# Nanobody against a TetR-family regulator from Wenxinia marina: interface notes

The nanobody covers a helical surface of a TetR-family transcriptional repressor from *Wenxinia marina*; the sequence below may be one domain of it. The surface is mixed. One helix offers the acid E27, then A28, V30, A31, H32, L34 and T35, and leads on to D38 and R42. Beside it lie T97, S101 and the basic R104. A binder here meets small greasy patches ringed by charge.

Structures and outcomes on this page are all computed: each outcome is a predicted change in binding, and nothing has been measured.

Target sequence: MKDLAGAAGMSAGNFYRYFSSKDAIIEAMVAHDLTEVDGAMRVVLGAGDPRETLLAALAERIDDAACRSDGAIWAEIEAAAIRRPAVRQSLERLEATIARSITRVFARMSGLPEAEAHSRFQAHAQLLIVIVKGATVQLGRGHEDAADHAELRRLVLRTVGQLLDDVATTARKTTE

Starting binder sequence: EVQLVESGGGLVQAGGSLRLSCVASGITIEDHYMAWYRQPPGNERDWVATIYLSATLYADSVKGRFTVSRDNAKNTLYLQMNSLEPEDTATYYCWDFQNAIWGQGTLVTVSS

Predicted starting complex, target first:
Amino acid sequence: MKDLAGAAGMSAGNFYRYFSSKDAIIEAMVAHDLTEVDGAMRVVLGAGDPRETLLAALAERIDDAACRSDGAIWAEIEAAAIRRPAVRQSLERLEATIARSITRVFARMSGLPEAEAHSRFQAHAQLLIVIVKGATVQLGRGHEDAADHAELRRLVLRTVGQLLDDVATTARKTTE
Amino acid sequence: EVQLVESGGGLVQAGGSLRLSCVASGITIEDHYMAWYRQPPGNERDWVATIYLSATLYADSVKGRFTVSRDNAKNTLYLQMNSLEPEDTATYYCWDFQNAIWGQGTLVTVSS
């Protein structure tokens, strides 16, 4: 089987340079995404009602997916991560950073110290990322049936709300 | 144990320049998302600039005038501020997103 450089009609040297340029693009895309998340989470953490403010921020992120021009680039990055450990590690660092920010919101919602919220609710934060990522992919494709997209959007946000409520309920139980 | 300490603020006339520093201790910032924020008097803290690995990003209000950089050997984040305007008057904060840590801030006053 030909390697990717051979299939693309490139020499191995040119392919290696191309890969380095793609890494810089990945770093820029990650930096941009983290800047958006940081801004959104600062608003959530400063809000009087962090649960509702987080839900509004996630709704906005999902709605923006249909208007974004970078969805195809993100799809290529995800596909590359399957076969390339360096790309996978970059995505894992991004997701870990976002998950930590989410557990800070969980701490604010629950009145827990941040370290405790992180240790107890890491998987809940990761599940939230999974749900939102899937929703942005599905709803960001620009499929034509607006009524079906509206119902899916509603169910996604309801499910995320239930996840946040489960965090609050679970935190109260273990305080006893 | 983990600290970010800003310095380099002060009083400067409009059109002038300042360089802010943020020295990190207890962590290595080379692969961290690091940012500068500013809080104008009586206002909310606003994002200014970000550095992550090789990428830099800037708020529209500072593009072309401010430059964020990092010296990995000194574990130090910098903000070079040129062509300062009175609207740039604020307390400037260093932020490490991974650790959720702010510095104490350094005051920049731009007089007209």
């Amino acid at each position: 089987m030909k390697d990717l450089a051979g299939a693309a009609g490139m020499s191995a040297g040119n392919f290696y340079r191309y890969f380095s340029s793609k890494d810089a693009i990945i770093e820029a895309m990650v930096a941009h995404d983290l800047t958006e998340v940081d801004g959104a989470m600062r608003v959530v953490l400063g809000a009087g009602d962090p649960r509702e403010t987080l839900l509004a921020a996630l709704a906005e992120r999902i709605d923006d997916a249909a208007c974004r021009s970078d969805g195809a680039i993100w799809a290529e990055i995800e596909a590359a991560a399957i076969r390339r450990p360096a790309v996978r590690q970059s995505l894992e660092r991004l997701e870990a950073t976002i998950a930590r920010s989410i557990t800070r919101v969980f701490a604010r919602m629950s009145g827990l110290p941040e370290a405790e919220a992180h240790s107890r609710f890491q998987a809940h934060a990761q599940l939230l990322i999974v749900i939102v990522k899937g929703a942005t992919v599905q709803l960001g494709r620009g499929h034509e049936d607006a009524a079906d997209h509206a119902e899916l959007r509603r169910l996604v946000l309801r499910t995320v709300g239930q996840l946040l409520d489960d965090v609050a309920t679970t935190a109260r139980k273990t305080t006893e | 144990e983990v600290q970010l300490v800003e310095s380099g603020g002060g009083l400067v006339q409009a059109g002038g320049s300042l360089r802010l520093s943020c020295v990190a201790s207890g962590i290595t910032i080379e692969d961290h998302y690091m940012a500068w924020y500013r809080q104008p008097p009586g206002n909310e803290r606003d994002w200014v600039a970000t550095i992550y690995l090789s990428a830099t990003l800037y708020a529209d209000s500072v593009k072309g005038r401010f430059t964020v950089s990092r010296d990995n050997a000194k574990n130090t984040l910098y903000l070079q501020m040129n062509s300062l305007e009175p609207e740039d008057t604020a307390t400037y904060y260093c932020w490490d997103f991974q650790n959720a840590i702010w510095g104490q801030g350094t005051l920049v006053t731009v007089s007209s």

Binder residues are counted straight along the chain, not in an antibody numbering scheme. In the starting model, binder CDR1 places Y33 against the target's L34, T35 and D38. CDR2 runs along the first helix, with Y52 on V30 and A31, L57 on A31 and H32, and S54 hydrogen-bonded to E27. CDR3 brings W95 to D38, F97 to L34, D38, T97 and S101, Q98 to T97, and A100 to R104. Each mutant below is compared with the running best, which at first is this starting binder.

## Y52->K and L57->Y

Summary for Y52->K with L57->Y: a large predicted setback. The running best stays as it is.

Both positions are in binder CDR2. Y52 lies on the target's V30 and A31, and L57 covers A31 and H32. The mutant has no reliable modelled placement, so its new contacts can't be read. A likely reason is that lysine puts a charge where Y52 had met two greasy side chains, but the mutations come together and neither can be blamed alone.

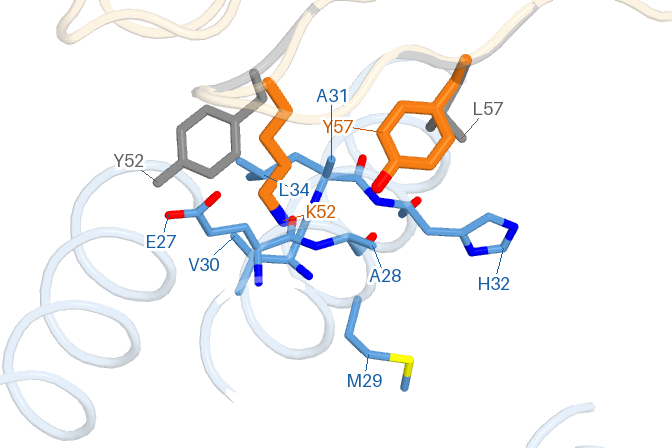
Binder mutations Y52->K and L57->Y laid onto the earlier pose, old side chains gray, new ones orange, and target residues including V30, A31 and H32 blue. Dashes in these pictures mark polar contacts in a single prediction; the text goes by what most predictions agree on, which may be fewer bonds.

## Y33->L

If we introduce Y33->L, what we will see is much looser binding, according to the prediction. The mutation is not carried forward.

Y33, in CDR1, touches the target's L34, T35 and D38 and hydrogen-bonds to T35. Leucine is greasy enough for L34 but has no hydroxyl, so it can't replace that hydrogen bond, which may be part of the cost. The model does not settle on a dependable pose for this mutant.

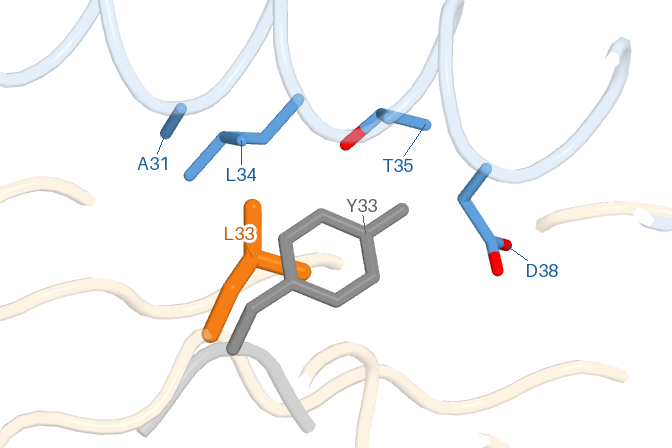
Binder mutation Y33->L near the target's A31, L34, T35 and D38.

## T56->I

Shown here is this binder carrying T56->I, which is predicted to outperform the running best in binding the target. It becomes the new running best.

The contacts do not explain why. Residue 56, in CDR2, has no steady target contact as threonine or as isoleucine. The differences are elsewhere: D31 and Y33 now reach the target's R93, and Y33 also meets A31 while giving up its contact and hydrogen bond with T35. Y52 loses A31. Whether the mutation causes these shifts is not clear from the model.

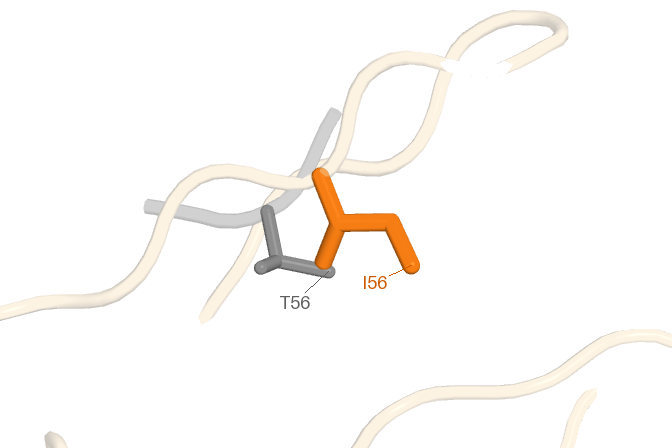
Binder mutation T56->I, with no target residue close enough to be drawn.

## D31->F and S54->I

Summary line: D31->F with S54->I, and predicted binding to the target. Direction: sharply downward. The running best is unchanged.

In the running best, D31 of CDR1 forms a salt bridge with the target's R93. S54 of CDR2 hydrogen-bonds to E27 through both its side chain and its backbone. Phenylalanine has no charge to pair with R93, and isoleucine has no side-chain hydrogen bond to give E27. Losing that polar chemistry is a plausible reason for the fall, though the two effects can't be separated and the mutant's pose is uncertain.

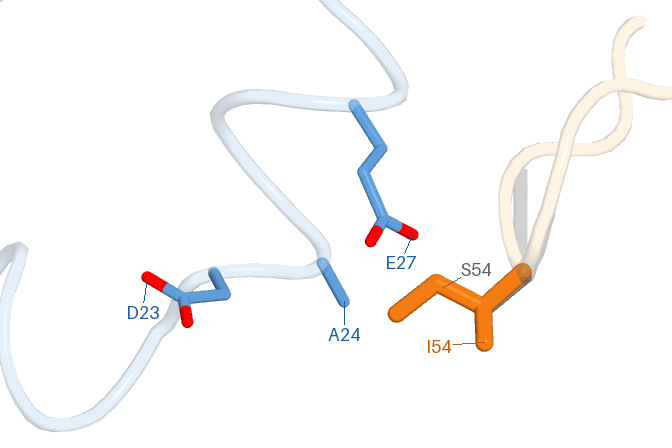
Binder mutation S54->I laid onto the earlier pose, near the target's D23, A24 and E27.

## S54->T

For S54->T, the model expects binding to fall, though less drastically than for the previous pair. The running best keeps S54.

Threonine retains the hydroxyl, and the modelled contacts with the target's E27 are the same before and after: one hydrogen bond from the side chain and one from the backbone. The contact list therefore gives no reason for the drop. Threonine does carry an extra methyl group, but nothing in the model shows it causing trouble.

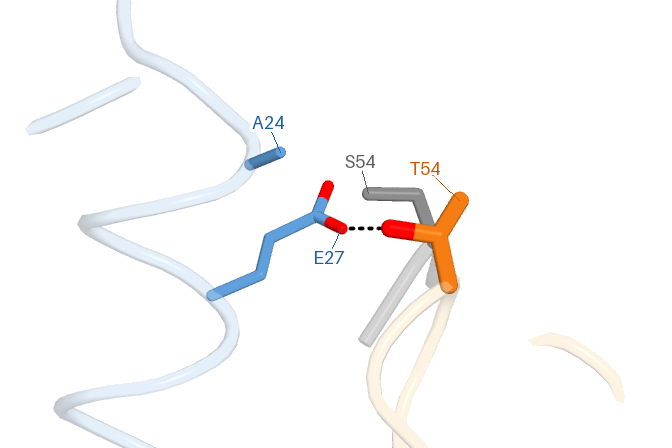
Binder mutation S54->T beside the target's A24 and E27.

## L57->Y and A100->G

Summary for L57->Y with A100->G: a large predicted setback. Neither mutation is kept.

Y57 still covers the target's A31 and H32, and its side chain adds a hydrogen bond to the backbone of A28. In CDR3, G100 has only a marginal contact with R104, which A100 had touched properly. Y33 also moves, regaining T35 and D38 but leaving A31, R93 and L94. The bulk of tyrosine at 57 may disturb the fit despite its extra hydrogen bond. The glycine could equally be at fault, since the pair is tested together.

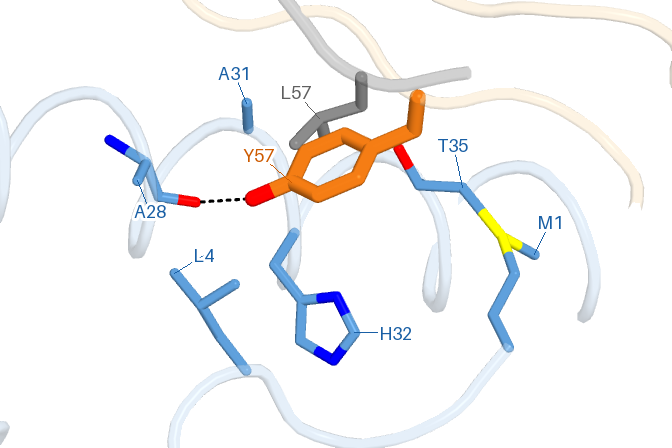
Binder mutation L57->Y near the target's A28, A31, H32 and T35.

## Y52->N and L53->I

If we introduce Y52->N with L53->I, what we will see is much looser predicted binding. The running best stands.

By now Y52 is a busy residue in the model: it touches the target's E27, V30, S90 and R93 and hydrogen-bonds to S90 and R93. L53 rests on E27. Asparagine is polar but much smaller than tyrosine and lacks its ring, so it probably can't span the same set of neighbors. No trustworthy pose emerges for the mutant, and the share owed to L53->I is unknown.

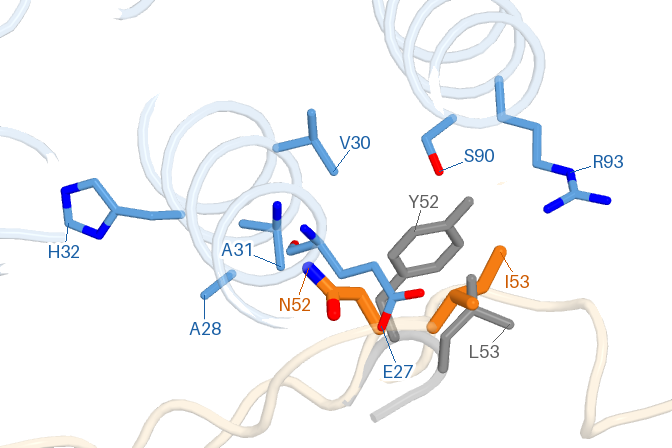
Binder mutations Y52->N and L53->I laid onto the earlier pose, near target residues including E27, V30, S90 and R93.

## Q98->Y and N99->D

Shown here is this binder carrying Q98->Y and N99->D, which is predicted to outperform the running best in binding the target. Both mutations are carried forward.

Both sit in CDR3. Q98 touches only the target's T97; Y98 covers T97 and R100, and its backbone hydrogen-bonds to R104. N99 has no steady contact, and D99 makes only a faint one with R104. Y33 swings back to T35 and D38, with hydrogen bonds to both, and leaves A31, R93 and L94. The broad aromatic ring of tyrosine probably helps by covering more surface, but the pair shares the credit.

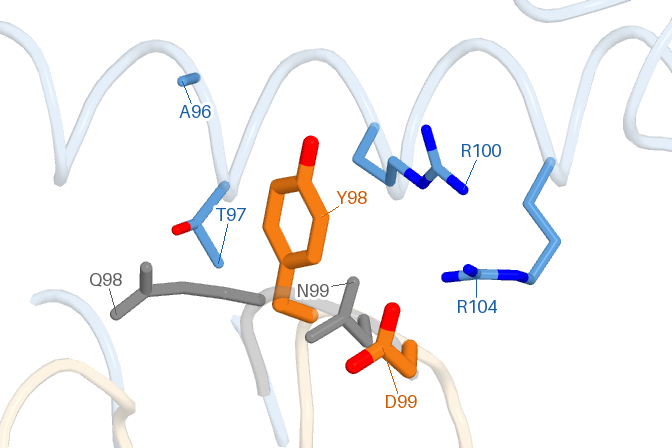
Binder mutations Q98->Y and N99->D near the target's A96, T97, R100 and R104.

## L57->I and W95->H

Summary line: L57->I with W95->H, and predicted binding to the target. Direction: upward. This mutant becomes the running best.

I57 keeps L57's contacts with the target's A31 and H32 and adds A28. In CDR3, W95 gives up its hydrogen bond to D38, and H95 has only light contact with D38 and R42. Y33 shifts again: it loses T35 and D38, returns to A31 and R93, and its side chain hydrogen-bonds to the backbone of S90. Isoleucine's branched shape may suit the small alanines better, but this test can't divide the gain between the two mutations.

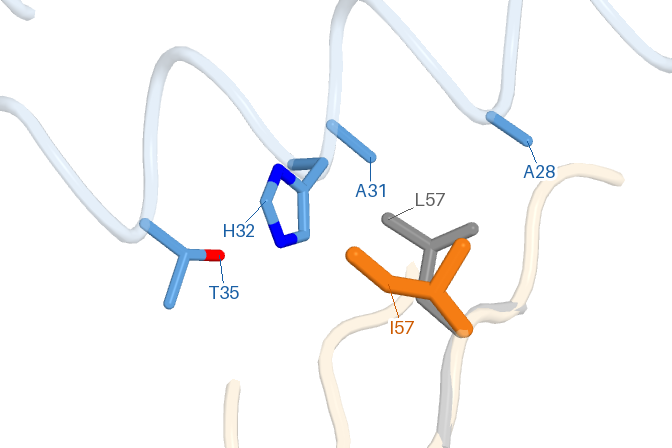
Binder mutation L57->I with the old binder laid onto the new pose, near the target's A28, A31, H32 and T35.

## I57->V and H95->Q

For I57->V with H95->Q, the model expects binding to fall, and by a wide margin. The running best keeps I57 and H95.

I57 covers the target's A28, A31 and H32, while H95 only grazes D38 and R42. Valine is branched like isoleucine but shorter, so it may fill less of the space over the alanines. Glutamine is polar but has no aromatic ring. The mutant has no dependable pose, so the loss can't be assigned to either position.

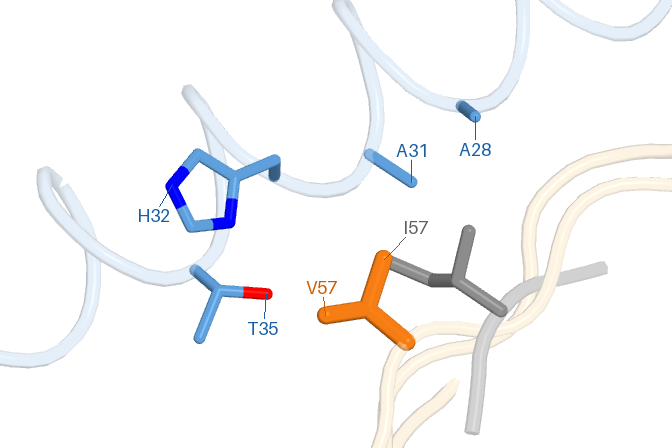
Binder mutation I57->V near the target's A28, A31, H32 and T35.

## Y98->W and A100->W

Summary for Y98->W with A100->W: a large predicted setback. The running best is kept.

W98 still covers the target's A96, T97 and R100, but the side-chain hydrogen bond from Y98 to R100 is gone; the backbone now bonds to both R100 and R104. W100 reaches far beyond A100, touching M41, R42 and L45 as well as R104. Meanwhile Y33 loses A31, R93 and its bond to the backbone of S90. Two large side chains may force the loop away from its better fit, so that added contact doesn't pay. Which tryptophan matters more is unknown.

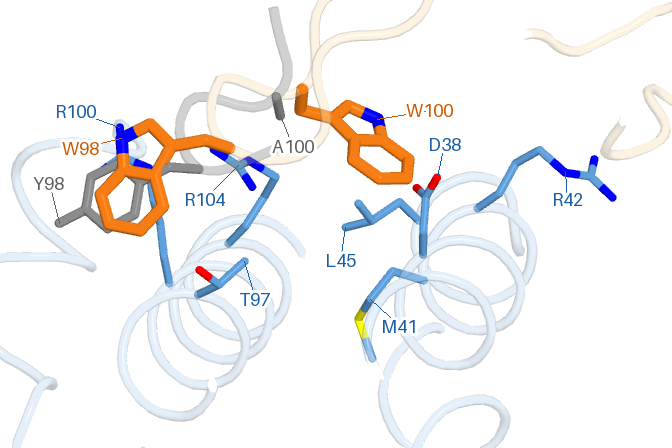
Binder mutations Y98->W and A100->W near target residues including D38, M41, R42, R100 and R104.

## Y98->Q

If we introduce Y98->Q, what we will see is much looser predicted binding. Y98 stays in the running best.

This mutation is tested alone. Y98 covers the target's A96, T97 and R100, its side chain hydrogen-bonds to R100, and its backbone bonds to R104. Q98 keeps only faint contact with T97 and R104. Glutamine is polar but has no ring to spread over this patch, which probably explains much of the loss. New contacts from Y33 to V30 and from L53 and S54 to E27 do not make up for it.

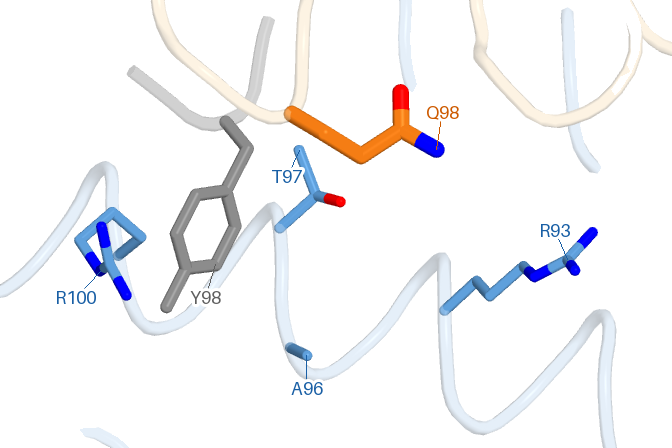
Binder mutation Y98->Q near the target's R93, A96, T97 and R100.

## Y52->L and A55->I

Shown here is this binder carrying Y52->L and A55->I, which is predicted to underperform the running best in binding the target, by a large margin. Neither mutation is retained.

Y52 now lies on the target's Q89, S90 and R93, and its small CDR2 neighbor A55 touches E27. Leucine has neither ring nor hydroxyl to offer that polar group, a likely handicap. Isoleucine at 55 is also much bulkier than alanine, so either change could contribute. The model gives no firm pose to decide between them.

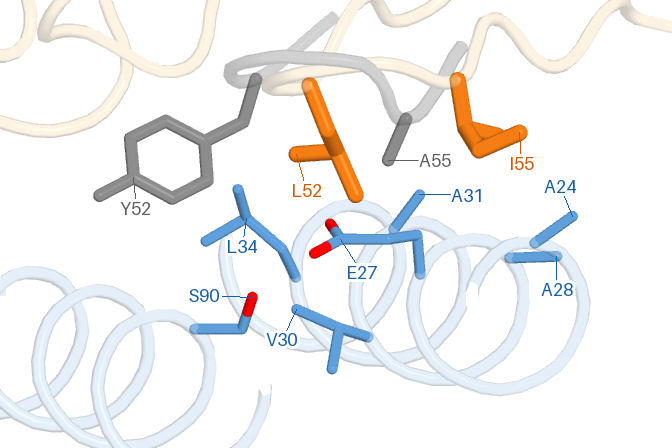
Binder mutations Y52->L and A55->I near target residues including E27, A31, L34 and S90.

## I57->L

Summary line: I57->L and predicted binding to the target. Direction: steeply downward. The running best still has I57.

Here residue 57 changes alone, returning to the starting leucine. L57 holds the target's A31 and H32 but loses A28. Y52 also drops Q89 and F97 drops T35, while S54 gains a hydrogen bond to E27. The two side chains are equally greasy and equal in atom count, so shape is the likely difference: isoleucine branches closer to the backbone.

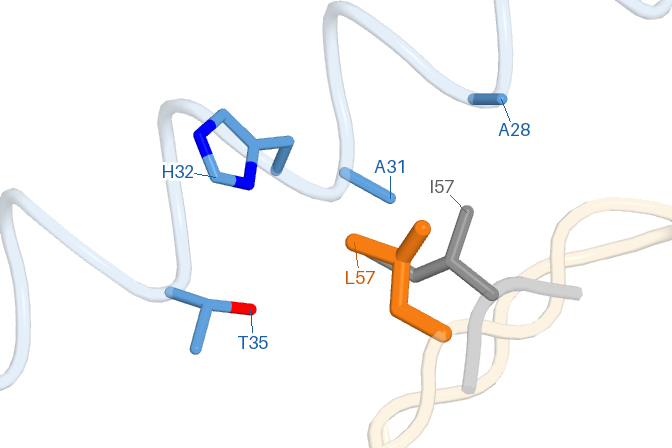
Binder mutation I57->L near the target's A28, A31, H32 and T35.

## S54->V

For S54->V, the model expects binding to hold. With no predicted gain, the running best keeps S54.

In the current pose S54 only brushes the target's E27, and V54 does the same. With so little contact at stake, swapping a hydroxyl for a greasy branch plausibly costs little. The one new feature is a hydrogen bond from Y37, in the binder's framework, to the target's R42, and it brings no visible advantage.

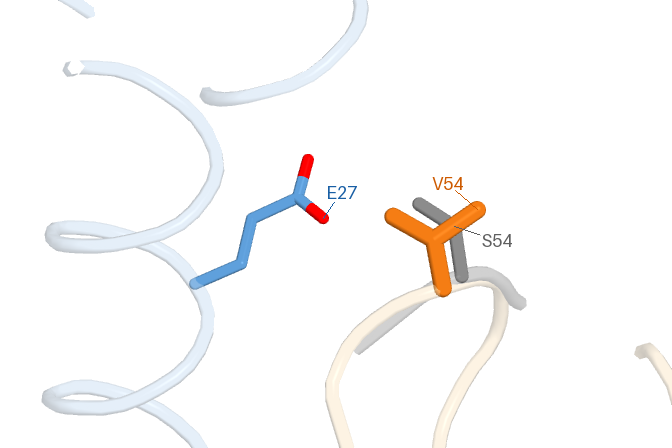
Binder mutation S54->V beside the target's E27.

## Y33->P and S54->Y

Summary for Y33->P with S54->Y: a predicted setback. The running best is unchanged.

Y33 touches the target's A31, L34 and R93, and its side chain hydrogen-bonds to the backbone of S90. P33 keeps only L34. Y54 does gain, contacting E27 and hydrogen-bonding to it through the backbone. The whole pose shifts, however, and Y52 trades Q89 and S90 for E27. Proline's lack of a ring hydroxyl and its small size probably hurt at 33, though the effect of Y54 is not isolated.

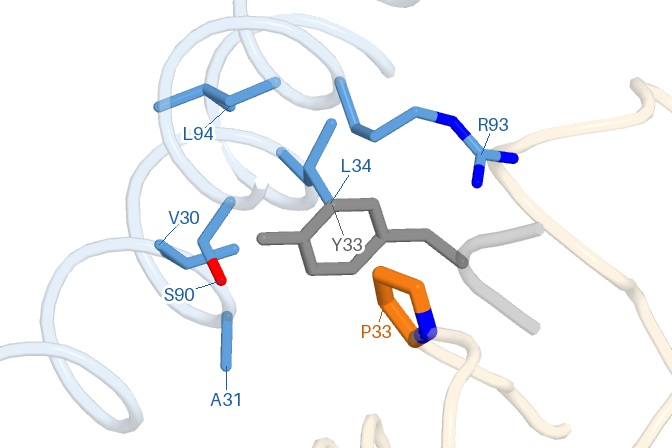
Binder mutation Y33->P near target residues including A31, L34, S90 and R93.

## Y98->L

If we introduce Y98->L, what we will see is looser predicted binding, though the drop is smaller than for Y98->Q. The running best keeps Y98.

L98 still covers the target's A96, T97 and R100, and its backbone still bonds to R104. What goes is the side-chain hydrogen bond to R100, which leucine can't make. That loss is a reasonable explanation, alongside the disappearance of Y52 and L53 from Q89. Leucine's greasy bulk may be why it fares better than glutamine.

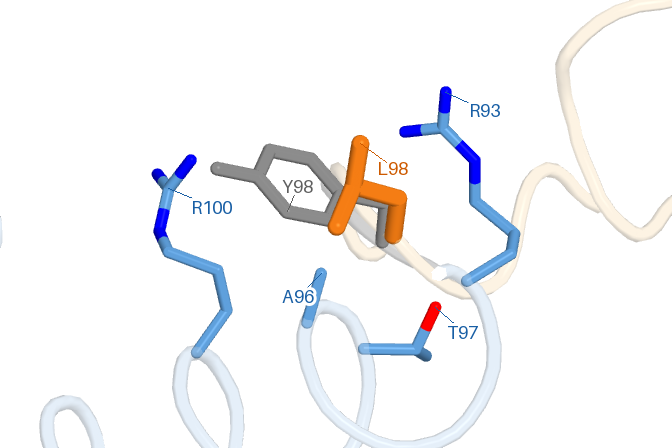
Binder mutation Y98->L near the target's R93, A96, T97 and R100.

## H32->K and T50->V

Shown here is this binder carrying H32->K and T50->V, which is predicted to underperform the running best in binding the target, by a large margin. Neither mutation is adopted.

H32, in CDR1, hydrogen-bonds to the target's R93, and T50, in CDR2, hydrogen-bonds to T35. Lysine brings a positive charge towards an arginine, and valine has no hydroxyl for T35, so both changes look unfavorable. The mutant's pose is unreliable, and the two contributions remain mixed.

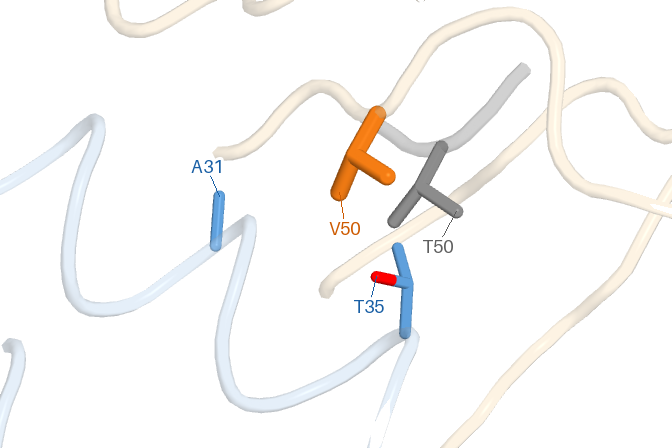
Binder mutation T50->V near the target's A31 and T35.

## The overall best

The best design is the mutant that introduced L57->I and W95->H. It carries T56->I, Q98->Y, N99->D, L57->I and W95->H, and is predicted to bind far better than the starting binder.

Final binder sequence: EVQLVESGGGLVQAGGSLRLSCVASGITIEDHYMAWYRQPPGNERDWVATIYLSAIIYADSVKGRFTVSRDNAKNTLYLQMNSLEPEDTATYYCHDFYDAIWGQGTLVTVSS

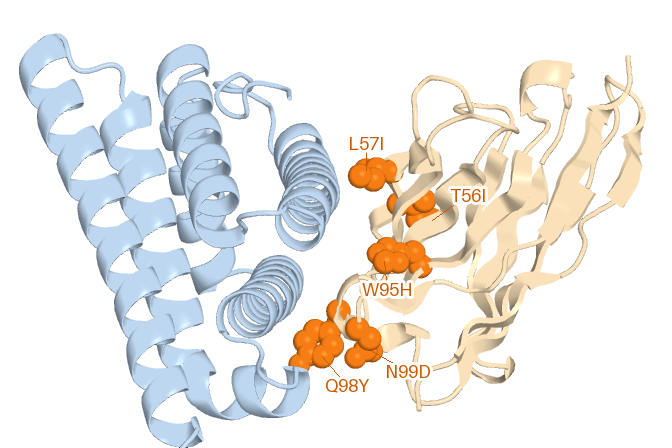
The whole final complex, target pale blue and binder pale orange, with the side chains that differ from the starting binder as orange spheres.

## What this target wants from a binder

The predictions favor an aromatic side chain with a hydroxyl at binder position 98. Tyrosine covers the target's A96, T97 and R100 and bonds to R100. Leucine alone is worse and glutamine alone much worse; tryptophan also fails, but only alongside A100->W.

Position 57 favors isoleucine over the target's A28, A31 and H32. Leucine alone is much worse, while valine and tyrosine lose only in pairs, so the case against them is weaker.

Tyrosine is also favored at 33, where leucine alone costs a great deal and proline loses as part of a pair. At 52, lysine, asparagine and leucine all lose, always with a partner mutation, so tyrosine is a sensible default there rather than a proven need.

Around the target's R93, the predictions give no support for removing D31's acid or for placing a lysine at 32. T50's hydroxyl, facing T35, also looks worth keeping. Each of these rests on a paired test. So does the advice to keep residue 100 small but not absent: glycine and tryptophan both lose there.

Position 54 is less clear. Threonine is worse in an earlier background and valine is neutral in a later one, so E27 does not clearly demand a particular side chain. Isoleucine at 56 helps without touching the target, and the separate roles of D99 and H95 remain open.